Designing a minibinder for a coral rhamnosyl O-methyltransferase

A protein surface that mixes greasy side chains, charges and open backbone edges poses a chemical problem: a binder has to cover the greasy parts while finding partners for the polar groups it buries. This site on a rhamnosyl O-methyltransferase from stony corals (Scleractinia) had all three.

The target sequence, possibly a single domain: MTFWRGVSIMKDPLDLTIIQQLLWELKPRTVIEFGAYKGGSALWTADMLKMFGCKSRVISIDIDLSMLDAVARESPDVEFMEGDLFHVEKYFPGDFLKNLPHPWYLSEDSHVNMTRVLEYFDTFTEPGDYLCIEDTNPFSPALSGQGLIKEIGYTEFGPAKLNELKTFVMGRSDRYQVDQRYTDFFG

The starting 67-residue minibinder: MDLFAGLSPEDVAIVKDLQRRTREAHDAGDFDTQFAVTFELYDYIFDNLIESLIRKLPNRFMITRYN

Structure prediction before any mutation:
């Protein structure tokens, strides 16, 4: 179980180590997280970027914010939104997105409507933006040991996330590529 | 640290070949192939339940817009 300032983060500690390296290199001006859970990941991201000296806007959306830890909920550095990703355009209208400074770091950490959400955001991304697709290892030992697998059906969602990613990138190689440095972690 | 410690010579050869093919595709600007071979690498690891690599495989996939 991983914690940041006492707030639970459902990420492998190795993944957090790798992600912070990307955040340092990219210095994103905008971060959008799809799936907040207890708010630990968004809080960690905002704290890292603030420590790096970045003027960054961190937005985290979830259909149910009742799970937010008080430390995350009360942070002035994260904007938490309650919203249904089946209606993503309602919460992220095009005029709003066009005014968000790049580079972007988008973290897809939900199990809801992923392909459609990514397709919508694809019309607004710019060169240099990053899309991080979370939960692509269906056998993740970090989640298997926490008892959450049974409650949320993680082993069924893990394979689905990778397949949805395959669907999204089909026909989009003219503008997206794999960042091997952060994907295969082997170098 | 030896990423491949304890793996069969056959698994090592296949994984190294897939890694080489992803690098070559990237260097050639062939991102269709880069995606395909990267997914093939993941599928190979998961289909063969190579636990040592599964334990070291990040739980995320990172793509970037280049154009």
């Amino acid at each position: 179980m991983t914690f940041w300032r006492g707030v639970s983060i459902m990420k492998d500690p190795l993944d957090l180590t790798i992600i912070q390296q990307l955040l340092w290199e990219l210095k994103p001006r905008t971060v959008i997280e799809f799936g907040a859970y207890k708010g630990g990941s968004a809080l960690w991201t905002a704290d890292m970027l603030k420590m790096f000296g970045c003027k960054s806007r961190v937005i985290s959306i979830d259909i149910d914010l009742s799970m937010l830890d008080a430390v995350a909920r009360e942070s002035p550095d994260v904007e938490f939104m309650e919203g249904d990703l089946f209606h993503v355009e309602k919460y992220f209208p095009g005029d709003f997105l066009k005014n968000l400074p790049h580079p972007w770091y988008l973290s897809e950490d939900s199990h809801v409507n992923m392909t459609r959400v990514l397709e919508y955001f694809d019309t607004f991304t710019e060169p240099g933006d990053y899309l991080c697709i979370e939960d692509t290892n269906p056998f993740s030992p970090a989640l298997s040991g926490q008892g959450l697998i049974k409650e949320i059906g993680y082993t069924e969602f893990g394979p689905a996330k990778l397949n949805e990613l395959k669907t999204f990138v089909m026909g989009r190689s003219d503008r997206y590529q794999v960042d091997q440095r952060y994907t295969d972690f082997f170098g | 640290m030896d990423l491949f410690a304890g793996l069969s010579p056959e698994d090592v050869a296949i994984v190294k070949d897939l890694q080489r093919r992803t690098r070559e595709a990237h260097d050639a600007g062939d991102f269709d192939t880069q995606f395909a071979v990267t997914f093939e690498l993941y599928d190979y690891i998961f289909d063969n339940l190579i636990e040592s690599l599964i334990r070291k495989l990040p739980n995320r996939f990172m793509i970037t817009r280049y154009n």

Every structure and effect on binding described here came from computation, with nothing measured at the bench.

The binder's second helix lay against target residues including Leu162, Val169 and Val178. Its strand, Arg60 to Arg65, formed backbone hydrogen bonds around target Leu131 on one side and Gln177 on the other. Each trial mutated the baseline, the best design so far, and its mutations were kept only if predicted binding improved.

In trial 1, the binder bearing D43P and F46M was predicted to fall far short of the baseline. In the second helix, Asp43 gave up its salt bridge to target Lys166, while Met46 kept target Pro138 but traded Asn137 and Phe139 for Leu162. Proline may also have distorted the helix.

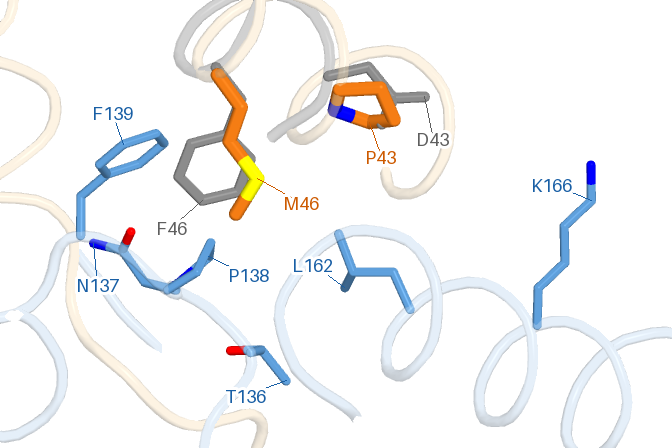
D43P and F46M near target Pro138, Phe139, Leu162 and Lys166, with old side chains gray, new ones orange and target residues blue. The close-ups each come from a single predicted structure, whose polar contacts are dashed; the description keeps to bonds found in a majority of the models.

With F46G and I63F applied in trial 2, modelled binding was greatly reduced. Glycine removed nearly all of binder Phe46's packing. In the strand, Phe63 kept its backbone bond to target Leu131, but its side chain met different neighbors, including Ile133 and Val169. Either change could have been responsible.

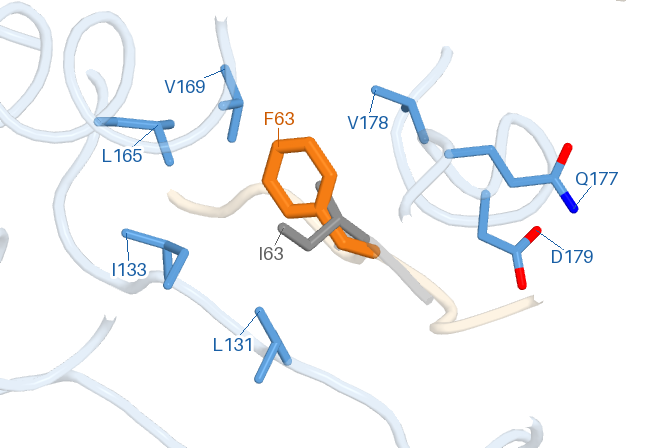
I63F among target Leu131, Ile133, Leu165 and Val169.

Binding after F31H and D43N, in trial 3, was predicted to be weaker. Binder His31 still touched target Gln177 and added Ser173, but neutral Asn43 could not form the salt bridge to target Lys166. Losing that charge pair was a plausible cause, though it was never tested alone.

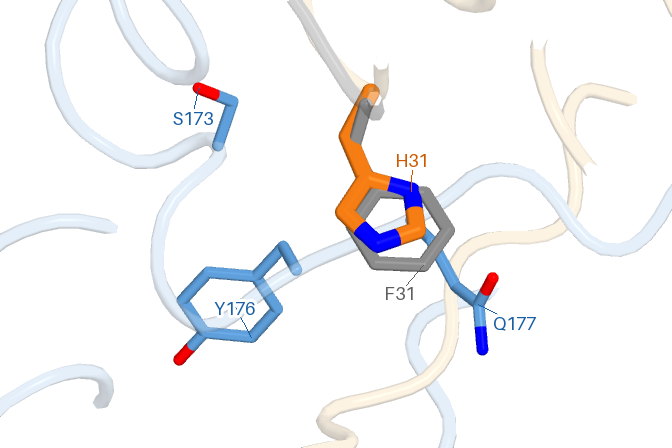
F31H beside target Ser173, Tyr176 and Gln177.

Trial 4 examined F4Y with D32G, and the computed result was a gain over the baseline. Binder loop position 4 had no lasting target contact before or after, and Gly32, in the second helix, lost a hydrogen bond to target Ser173. The contacts did not explain the gain. Both mutations were carried forward.

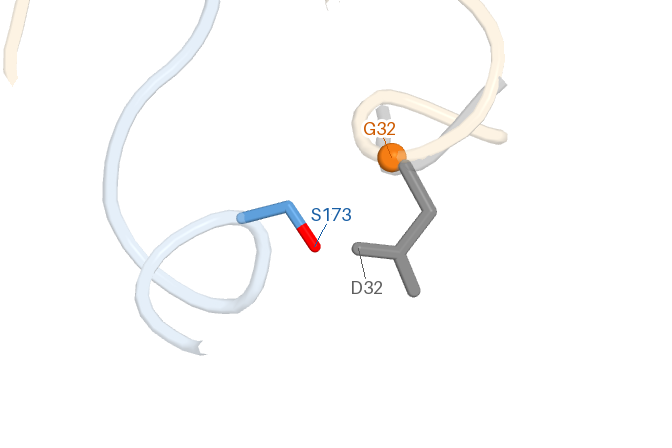
D32G next to target Ser173.

The binder bearing Q34I and L57F in trial 5 underperformed the new baseline by a wide predicted margin. Isoleucine could not replace the hydrogen bond from binder Gln34 to the backbone of target Val178. In the binder's loop, Phe57 reached target Pro138 and Phe139 but lost a backbone bond to Asn137. The new packing apparently did not compensate.

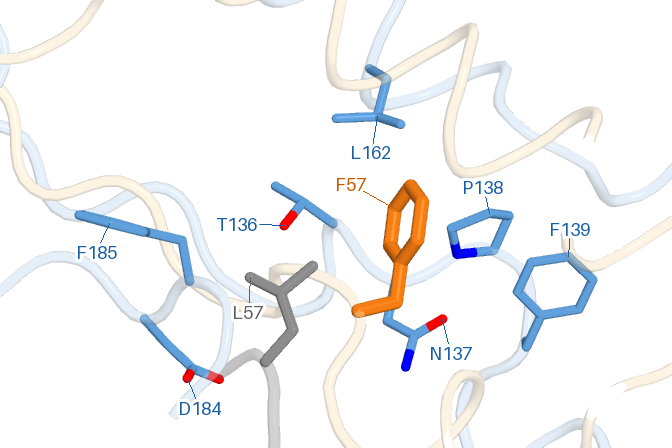
L57F near target Asn137, Pro138, Phe139 and Leu162.

With I54V and Y66Q applied in trial 6, binding was expected to drop sharply. Val54, in the binder's third helix, preserved the old contacts. Near the binder's tail, Gln66 lost tyrosine's hydrogen bonds to target Ser173 and Asp174 and most of its packing, making it the likelier culprit.

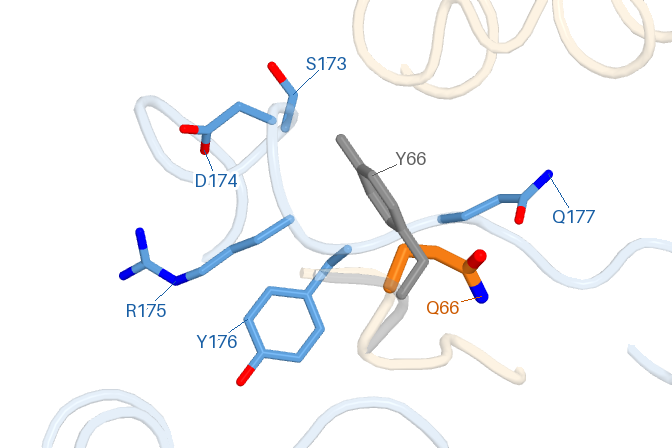
Y66Q along target Ser173 through Gln177.

Predicted binding after N59S and Y66D, in trial 7, was much weaker. Binder Asn59, just before the strand, had hydrogen-bonded to target Asp15, Asp135, Thr136, Asn137 and Ser140, and serine reached only the first three. Asp66 gained a bond to target Gln177 but, like glutamine, covered far less than tyrosine.

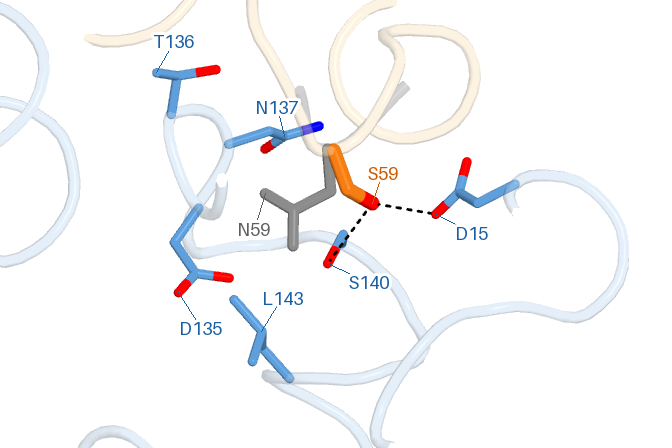
N59S near target Asp15, Asp135, Asn137 and Ser140.

Trial 8 tested H26Q with F31M and returned a large computed loss. In the binder's first helix, Gln26 lacked histidine's hydrogen bond to target Gln177. Binder Met31 still rested against that residue, so the missing bond seemed the better explanation.

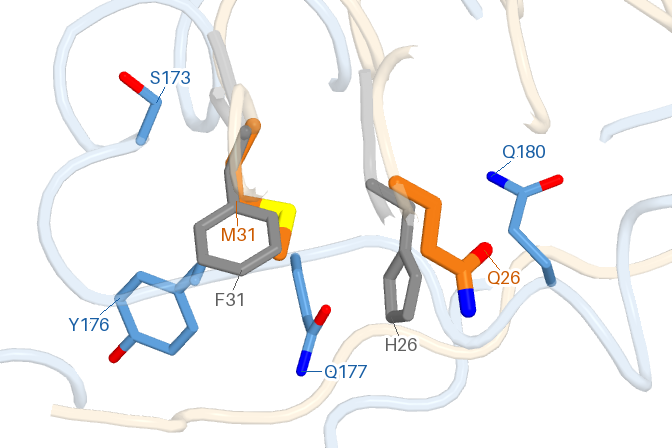
H26Q and F31M near target Ser173, Gln177 and Gln180.

In trial 9, the binder bearing F35M and L41Q was predicted to perform far below the baseline. In the second helix, Met35 touched the same five target residues as phenylalanine, and Gln41 gained contact with target Phe186. Those contacts offered little explanation, though a flexible chain might fill the space less well than a ring.

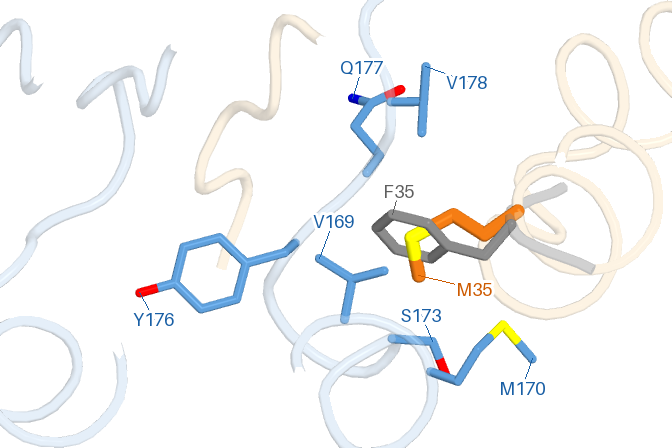
F35M against target Val169, Ser173, Tyr176 and Val178.

With A36K and I50P applied in trial 10, modelled binding was enhanced. Neither binder position, one helical and one in a loop, held a steady target contact before or after. Binder Tyr42, however, gained packing against target Thr183 and a hydrogen bond to Asp184. The benefit was presumably indirect, perhaps through proline stiffening the loop. Both mutations joined the baseline.

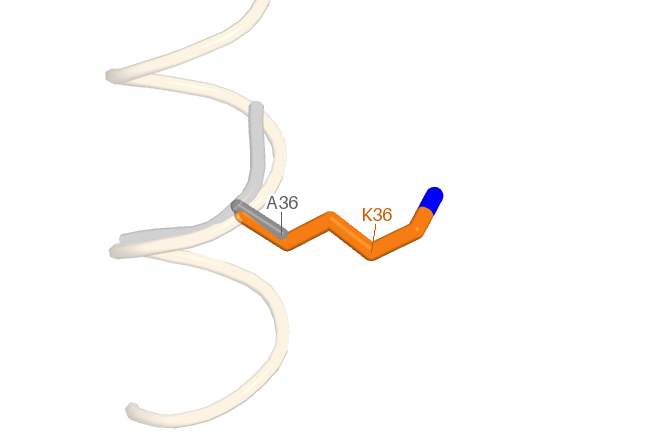
A36K, with no target residue close enough to draw.

Binding after N59F and R60A, in trial 11, was predicted to decline. Binder Phe59 touched target Asp12 and Pro141 but lacked asparagine's side-chain hydrogen bonds. At the start of the strand, Ala60 gave up the salt bridge to target Asp15. Both polar losses may have contributed.

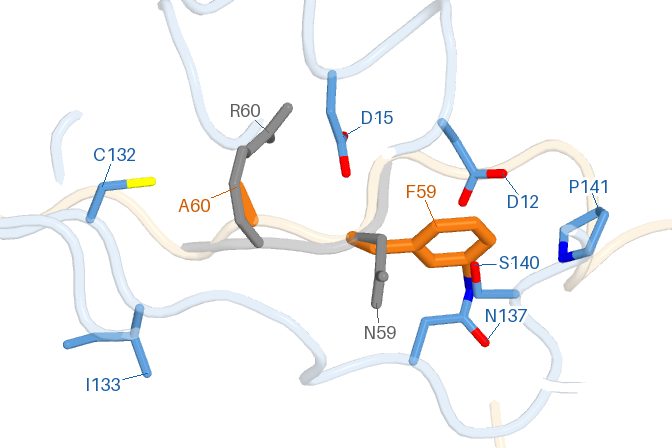
N59F and R60A near target Asp12, Asp15, Cys132 and Asn137.

For Y42F with P58E in trial 12, the computed result was a large loss. Without its hydroxyl, binder residue 42 no longer hydrogen-bonded to target Thr183 and Asp184. Binder Pro58 had sat against greasy target residues such as Leu14 and Ile18, whereas glutamate brought a probably repulsive charge close to Asp12 and Asp15.

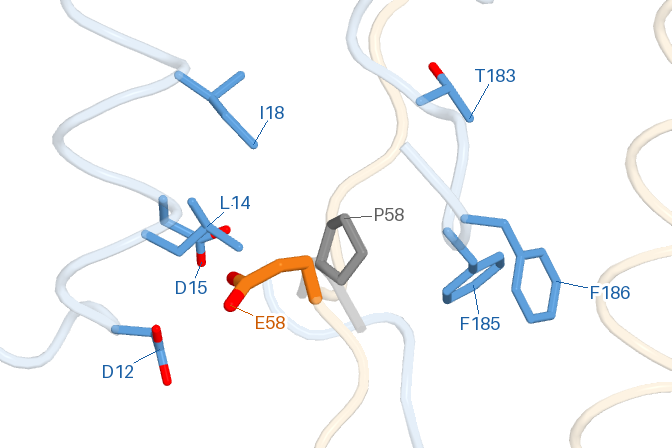
P58E near target Asp12, Leu14, Asp15 and Ile18.

The binder bearing F31L and Q34K in trial 13 was predicted to perform like the baseline, which stayed in place. Leu31 still touched target Gln177, and Lys34 hydrogen-bonded to both that residue and the backbone of target Val178. Unlike the earlier isoleucine, lysine could donate a hydrogen bond, which may explain why it was tolerated.

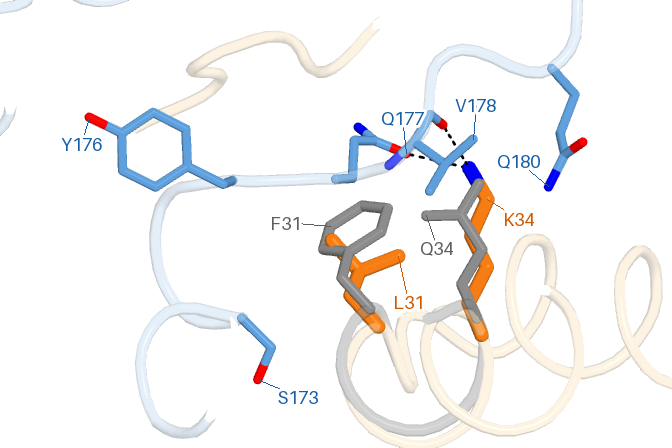
F31L and Q34K beside target Gln177 and Val178.

With Y42A and N59L applied in trial 14, binding was expected to weaken. Both new side chains touched target Phe185, but binder Tyr42's hydrogen bonds disappeared, and Leu59 had just a backbone bond to target Thr136 in place of asparagine's network. Greasy contact again seemed a poor substitute.

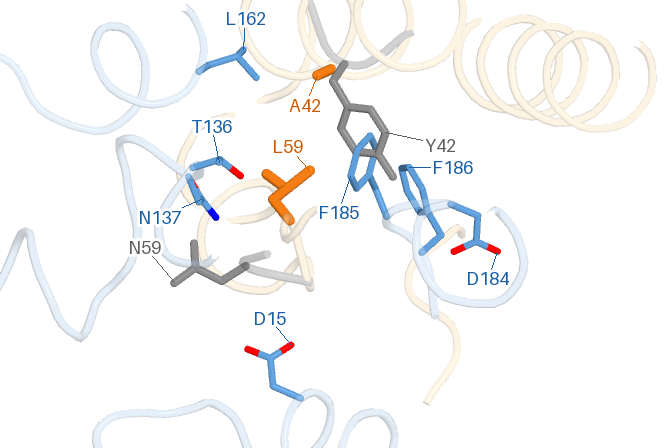
Y42A and N59L near target Thr136, Asn137, Asp184 and Phe185.

Modelled binding after F35M and N67E, in trial 15, was greatly reduced. Binder Met35 exchanged target Val178 for Met170, and the terminal Glu67 lost a hydrogen bond to the backbone of target Asp174. This second setback involving F35M suggested a preference for the ring, though neither trial isolated it.

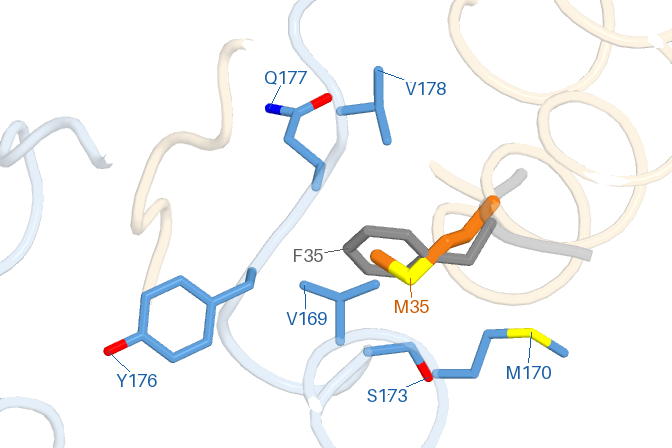
F35M near target Val169, Met170, Tyr176 and Val178.

Trial 16 examined Y42I with R55A, and the prediction was a loss relative to the baseline. Binder Ile42 touched only target Phe185 and, like phenylalanine and alanine, lacked tyrosine's hydrogen bonds, a likely cost. In the third helix, Ala55 kept target Phe139 but no longer reached Pro141.

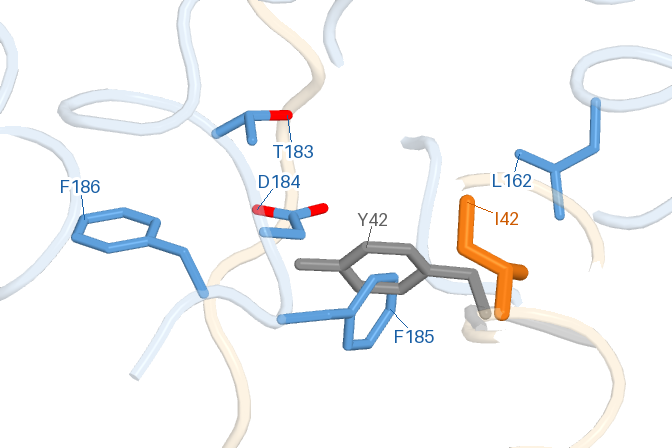
Y42I beside target Thr183, Asp184 and Phe185.

In trial 17, the binder bearing N59M and F61I was predicted to underperform the baseline. In the strand, Ile61 kept its backbone pairing with target Ile133 but lost touch with Leu162. Binder Met59 retained little of asparagine's network, which probably contributed.

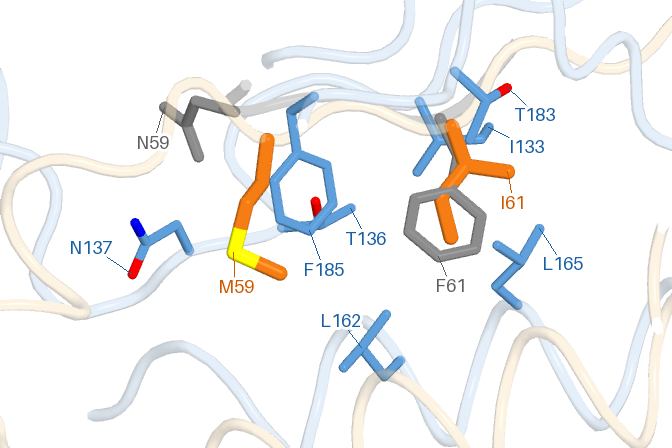
N59M and F61I near target Ile133, Thr136, Asn137 and Leu162.

The best design overall came from trial 10. It carried F4Y, D32G, A36K and I50P, had a confidently modelled interface, and was predicted to bind far better than the start.

Its sequence: MDLYAGLSPEDVAIVKDLQRRTREAHDAGDFGTQFKVTFELYDYIFDNLPESLIRKLPNRFMITRYN

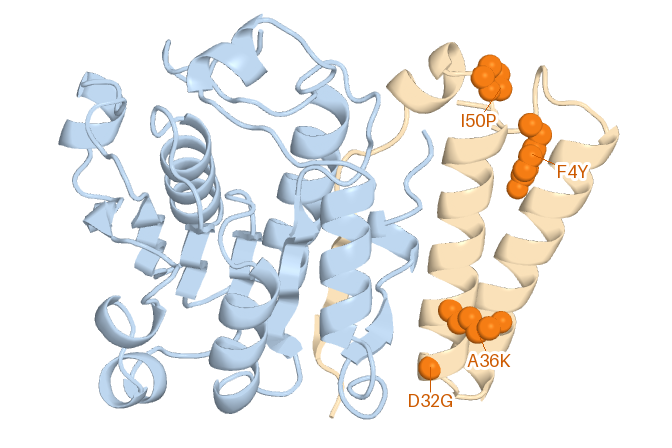
The final complex, with the target pale blue, the binder pale orange and the mutated side chains as orange spheres.

For this target, the predictions favored a binder strand paired along both edges, with hydrophobic Phe61, Met62 and Ile63, beside a helix presenting aromatic Phe35, Phe39 and Phe46. They also favored specific polar partners: binder Asn59 for the target loop around Asp135, tyrosines at binder positions 42 and 66 for both packing and hydrogen bonds, His26 for target Gln177, and a donor at position 34 for the backbone of target Val178. Binder Asp43 and Arg60 complemented the charges of target Lys166 and Asp15.

Because mutations came in pairs, these preferences remained inferences. The changes to avoid appeared to be swapping hydrogen-bonding side chains for greasy ones, removing well-packed rings, putting proline in the contact helix and placing an acid near target Asp12 and Asp15. The predicted gains came from positions at or beyond the rim of the interface, with its central side chains left in place.